# Design review of an antibody Fv against SdhE

The target is the bacterial FAD assembly factor SdhE: MDIHNKARIHWACRRGMRELDISIMPFFEHEYDSLSDEEKRIFVRLLQSDDPDLFNWLMNHGKPADAELEQMVRLIQTRNRERGPVAI

The starting Fv, with each chain numbered sequentially: VH: QVQLVQSGAEVKKPGSSVKVSCKASGGFADRGAISWVRQAPGQGLEWMGWILPKEGKTNYAQKFQGRVIITADESSNTAYMELNSLKSEDTAVYYCAKSYYHYDVYGRLKVSLRHDIWGQGTMVTVSS VL: DIVLTQTPLSLPVSLGDQASISCRSSQSLEDDYGITYLHWYLQKPGQSPKLLIYKVLNRASGVPDRFSGSGSGTDFTLKISRVEAEDLGVYFCSQVNSGGIGTFGAGTKLELK

All structures and binding effects described here are predicted by computation, and none is measured in a laboratory.

1. VL Asp32Glu lengthens an acidic CDR-L1 side chain that has no stable contact with SdhE. The replacement is predicted to be tolerated, without benefit, and the starting design remains the incumbent. Glutamate does not engage the target either, which probably explains the indifference.

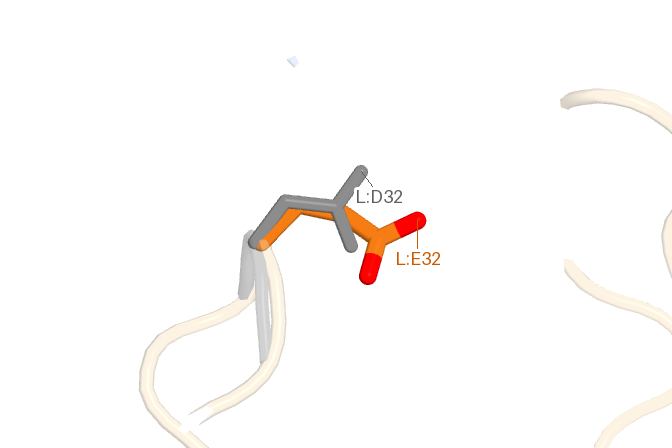
VL Asp32Glu, with the old side chain gray and the new one orange; target residues, blue in the close-ups, are too distant to be drawn here. Dashes in these pictures mark polar contacts in a single prediction; a bond that most other predictions lack is treated as absent in the text.

2. VH Asp30Ser + Ser112Arg changes a CDR-H1 residue resting against target Gly16 and a CDR-H3 serine hydrogen-bonded to target Asp50. The pair is predicted to be damaging and is dropped. The Fv shifts: VH Ser30 hydrogen-bonds to target Asp21, and its neighbours meet target Trp11, Gly16 and Met17. Meanwhile VH Arg112 only grazes Asp50, VH His102 loses target Gln48, and VH Val105 loses target Ile9. The new CDR-H1 contacts seem not to repay the CDR-H3 losses, though either replacement could cause the shift.

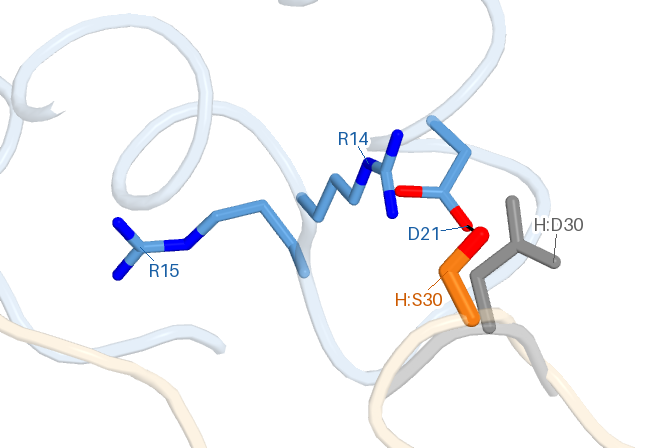
VH Asp30Ser near target Arg14, Arg15 and Asp21, with the old binder superimposed on the new pose.

3. VH Arg114Lys exchanges the CDR-H3 cation that forms salt bridges with target Asp50 and Asp53. It is predicted to be advantageous and becomes the incumbent. Lysine keeps both bridges, while VL Asn58 gains a hydrogen bond to the backbone of target Ala65 and VL Lys55 loses its bridge to target Asp50. The smaller charged group may let the neighbouring VL loop settle differently.

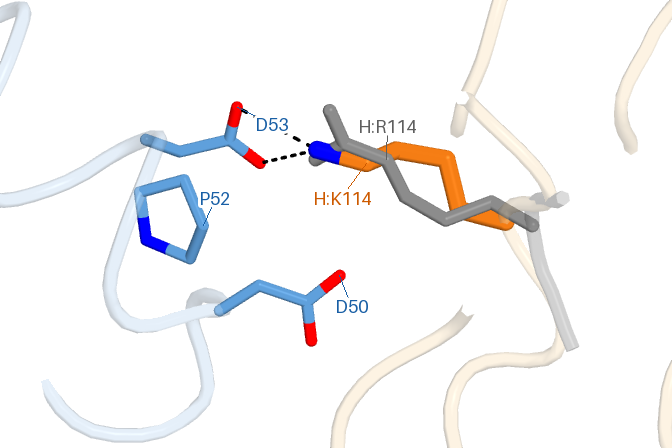
VH Arg114Lys beside target Asp50, Pro52 and Asp53.

4. VL Tyr33Glu puts an acid in place of a CDR-L1 ring lying against target Met1, Val44 and Gln48. This is predicted to be severely damaging, so tyrosine stays. The variant cannot be placed reliably on SdhE. A short, charged side chain is probably a poor substitute for a broad ring covering a partly nonpolar surface.

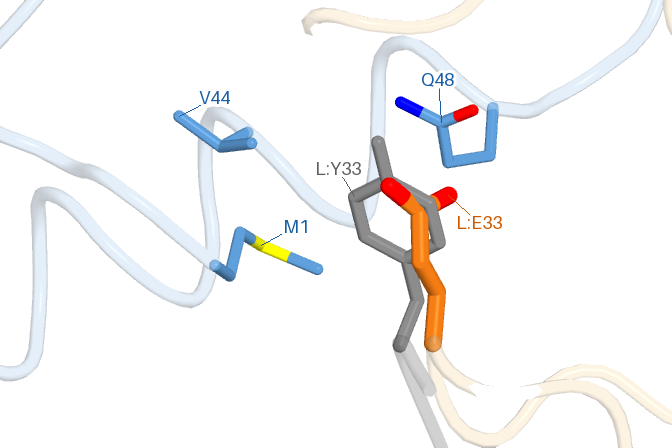
VL Tyr33Glu with target Met1, Val44 and Gln48.

5. VH Asp30Thr + Val105Ile alters the residue against target Gly16 and a CDR-H3 valine touching target Ile9 and Val44. The combination is predicted to be advantageous, and both replacements are carried forward. VH Thr30 stays on Gly16, while VH Ile105 keeps the valine's partners and also reaches target Asp2. Fuller hydrophobic packing is a plausible reason, but removing the charge at VH position 30 could also contribute.

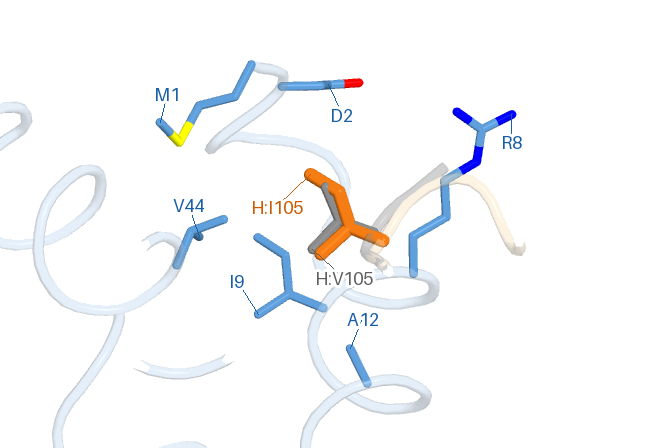
VH Val105Ile among target residues including Asp2, Ile9 and Val44.

6. VH Ser112Met replaces the hydroxyl bonded to target Asp50 with a longer thioether side chain. The change is predicted to be damaging, and the incumbent stands. Methionine lies against Asp50 without the hydrogen bond. The carboxylate likely prefers a small donor to a nonpolar neighbour that shields it from water and offers little in return.

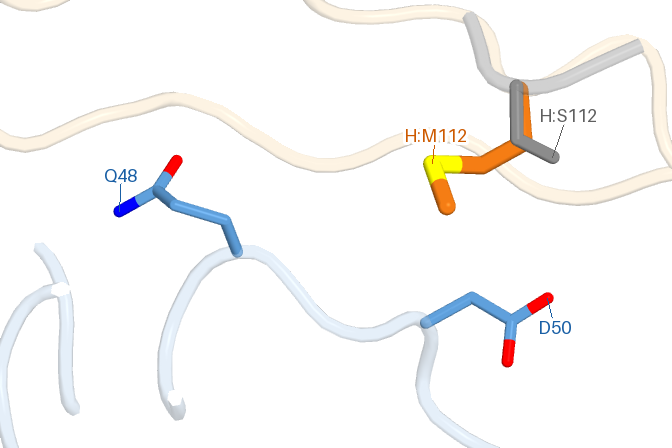
VH Ser112Met next to target Gln48 and Asp50.

7. VH Arg31Met + Tyr100Phe + Asp104Thr + Ser112Phe makes CDR-H1 and CDR-H3 less polar. In the incumbent, Arg31 brushes target Arg14, Gly16 and Asp51, and Tyr100 rests on target Asp50 and Pro52. Asp104 skims target Trp11 and Gln48, and Ser112 bonds to target Asp50. Predicted to be severely damaging, the set is discarded. No dependable binding geometry emerges. Losing the serine hydroxyl is a reasonable suspect after variant 6, but the other replacements may share the blame.

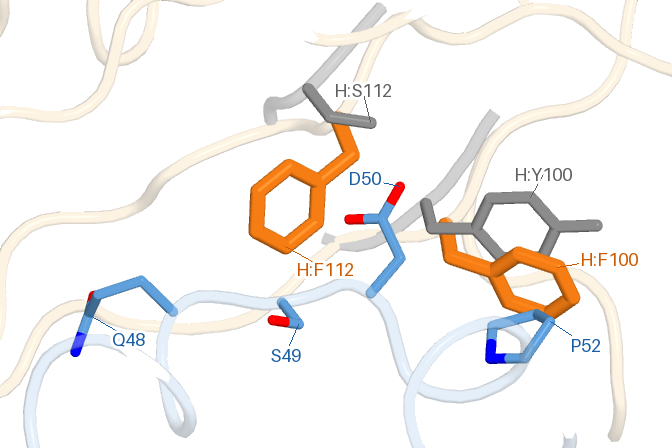
VH Tyr100Phe + Ser112Phe near target Gln48, Ser49, Asp50 and Pro52, with the variant superimposed on the earlier design's pose.

8. VH Leu52Val + Asp116Ser comes together with VL Asp32Glu + Leu57Ser. Of the old residues, only VL Leu57 in CDR-L2 has even a light contact, with target Ala65. The group is predicted to be advantageous, and all four enter the incumbent. VL Ser57 still grazes Ala65, VL Glu32 just reaches target Met1, and the two VH positions, in CDR-H2 and CDR-H3, still lack stable contacts. Elsewhere VH Arg31 settles against target Arg15, and VH Lys114 loses its bridge to target Asp50. These contacts do not clearly explain the gain.

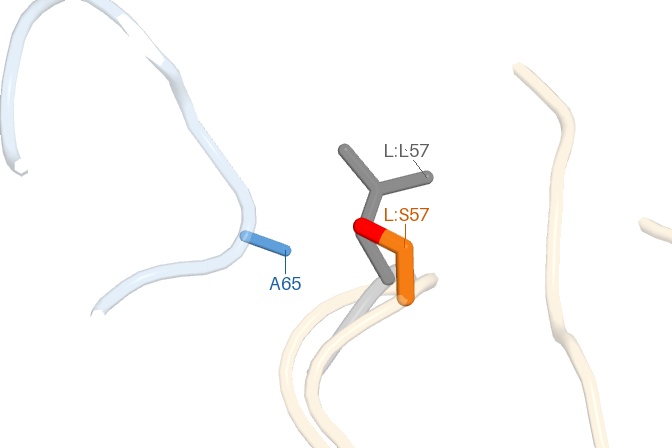
VL Leu57Ser beside target Ala65.

9. VH Ile105Val + VL Ile35Val trims two isoleucines, the first touching target Asp2, Ile9 and Val44, the second target Arg45 and Gln48. The trimming is predicted to be tolerated but is not adopted. VH Val105 retains only Ile9, VL Val35 keeps both partners, and VL Lys55 gains a hydrogen bond to the backbone of target Gln48. That bond may offset the lost packing, or the extra methyl group at VH position 105 may matter little.

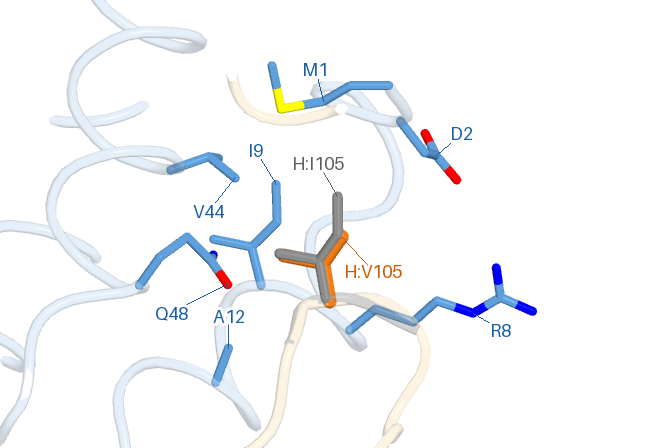
VH Ile105Val among target residues including Asp2, Ile9, Val44 and Gln48.

10. VL Gly34Val adds a branched side chain where CDR-L1 lightly meets target Arg45. The predicted effect is neutral, leaving glycine in the incumbent. Valine makes the same marginal contact, suggesting that there is room here but little for it to grip.

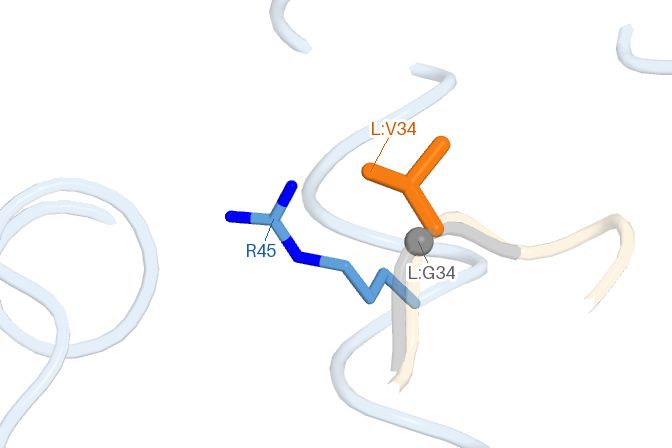
VL Gly34Val near target Arg45.

11. VH Ile105Val + Gly107Arg + Lys114Arg is combined with VL Ile101Thr in CDR-L3. VH Ile105 touches target Asp2, Ile9 and Val44, VH Lys114 pairs with target Asp53, and the other two have no stable contact. The variant is predicted to be damaging and is set aside. VH Val105 keeps only Ile9, VH Arg107 meets target Trp11, VH Arg114 bridges target Asp50 and Asp53, and VL Thr101 remains unengaged. VH His102 gains a bond to the target Gln48 backbone, while VH Tyr106 trades its bond to the target Asp2 backbone for contact with target Arg8. VH Arg31 also brings its charge close to target Arg15. That repulsion and the lost contacts may outweigh the additions, though no single replacement can be blamed.

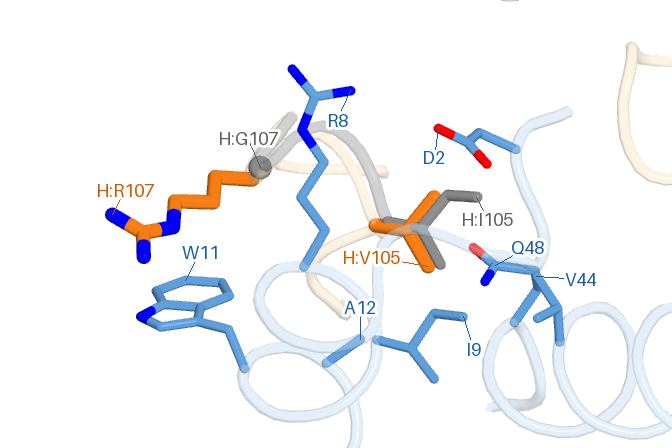
VH Ile105Val + Gly107Arg with target residues including Asp2, Arg8, Ile9, Trp11 and Val44.

12. VL Tyr33Arg substitutes a long cation for the ring on target Met1, Val44 and Gln48. It is predicted to be highly damaging and is not kept. As with glutamate, no trustworthy pose results. Since both charges fare badly, the likely problem is the loss of tyrosine's shape and neutral character.

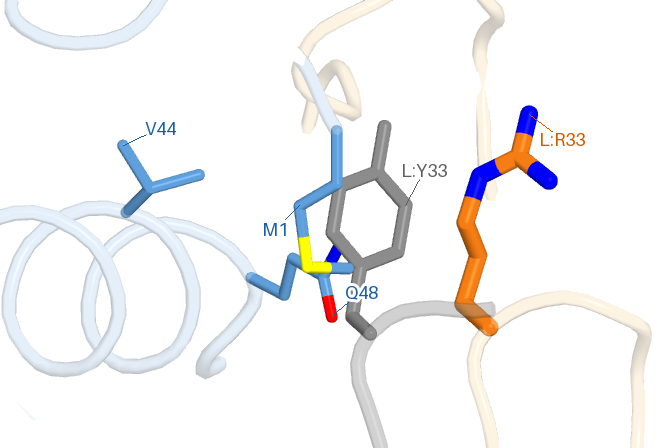
VL Tyr33Arg with target Met1, Val44 and Gln48.

13. VH Asp104Gly removes a CDR-H3 side chain that now skims target Ala12 and Gln48. Its removal is predicted to be tolerated, and the incumbent is unchanged. Glycine keeps those faint contacts, while VH His102 and VL Lys55 gain hydrogen bonds to the target Gln48 backbone. The aspartate appears dispensable, although the added bonds bring no net improvement.

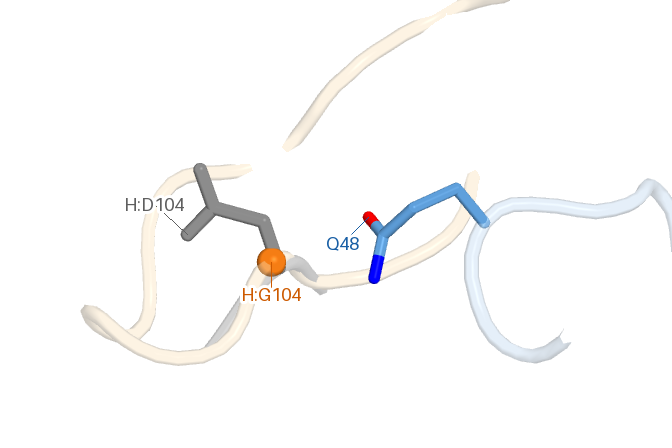
VH Asp104Gly beside target Gln48.

14. VH Tyr100Trp enlarges the CDR-H3 ring resting on target Asp50 and Pro52. The larger ring is predicted to be tolerated but no better, so tyrosine is retained. Tryptophan covers the same residues, and VH Lys114 regains its bridge to target Asp50. Either aromatic face probably serves, since proline packs well against flat rings.

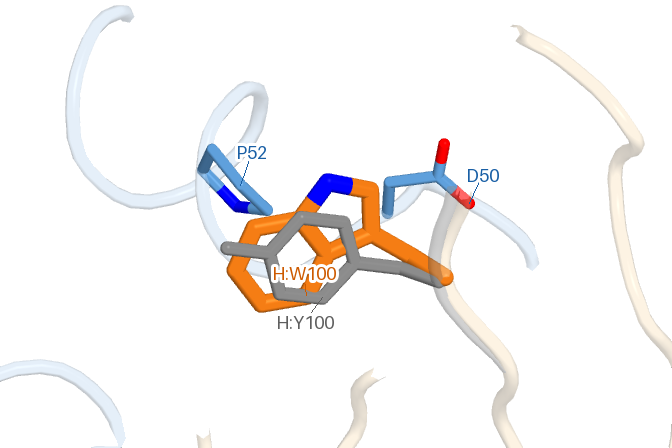
VH Tyr100Trp against target Asp50 and Pro52.

15. VH Lys114Arg + VL Tyr33Phe changes the cation paired with target Asp53 and removes the hydroxyl from the ring on target Met1, Val44 and Gln48. Together they are predicted to be severely damaging, and neither is kept. VL Phe33 retains the ring's partners, VH Arg114 bridges target Asp50 and Asp53, and VH His102 gains a bond to the target Gln48 backbone. However, VH Thr30 leaves target Gly16, VH Ile105 leaves target Asp2, and VH Arg31 approaches the like charge of target Arg15. Variant 3 suggests that arginine accounts for part of the loss. The missing hydroxyl may add to it, but that replacement is not tested alone, and the contacts do not fully explain so large a drop.

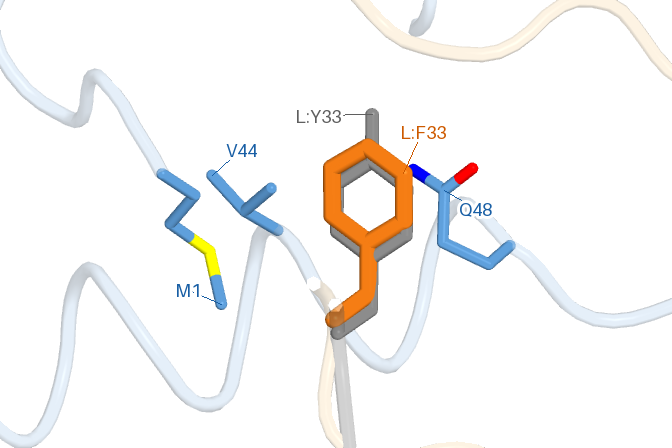
VL Tyr33Phe with target Met1, Val44 and Gln48.

The best design overall is variant 8: VH: QVQLVQSGAEVKKPGSSVKVSCKASGGFATRGAISWVRQAPGQGLEWMGWIVPKEGKTNYAQKFQGRVIITADESSNTAYMELNSLKSEDTAVYYCAKSYYHYDIYGRLKVSLKHSIWGQGTMVTVSS VL: DIVLTQTPLSLPVSLGDQASISCRSSQSLEDEYGITYLHWYLQKPGQSPKLLIYKVSNRASGVPDRFSGSGSGTDFTLKISRVEAEDLGVYFCSQVNSGGIGTFGAGTKLELK

It carries VH Asp30Thr + Leu52Val + Val105Ile + Arg114Lys + Asp116Ser and VL Asp32Glu + Leu57Ser. It is predicted to be far better than the starting Fv, and its interface is modelled with confidence.

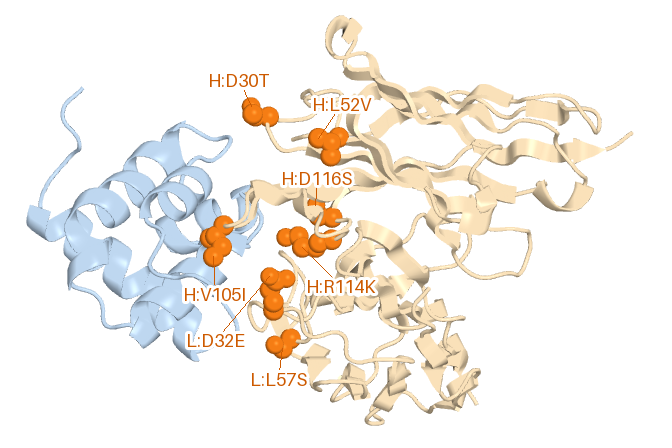
The whole final complex, with SdhE pale blue, the Fv pale orange and the side chains that differ from the start as orange spheres.

The predictions favor a binder that covers SdhE's nonpolar patch while giving its acidic stretch well-fitted polar partners. At the patch, they favor tyrosine at VL position 33 over target Met1, Val44 and Gln48. A branched hydrophobic residue at VH position 105 meets target Ile9, with isoleucine reaching further than valine. Along the acidic stretch, they favor a small hydrogen-bond donor at VH position 112 for target Asp50, lysine over arginine at VH position 114 for target Asp53, and tyrosine or tryptophan at VH position 100 over target Pro52.

Several residues that are never varied support the modelled interface through hydrogen bonds: VH His102 to target Gln48, VL Tyr54 to target Asp53, and VH Tyr106 and VL Asn58 to the backbones of target Asp2 and Ala65, respectively. VL positions 32, 34 and 35 and VH position 104 appear more forgiving.

The predictions disfavor charge at VL position 33 and bulk at VH position 112, and even phenylalanine at the former deserves caution. Poses that bring the charges of VH Arg31 and target Arg15 together also accompany losses. An added salt bridge or hydrogen bond does not by itself mean better predicted binding.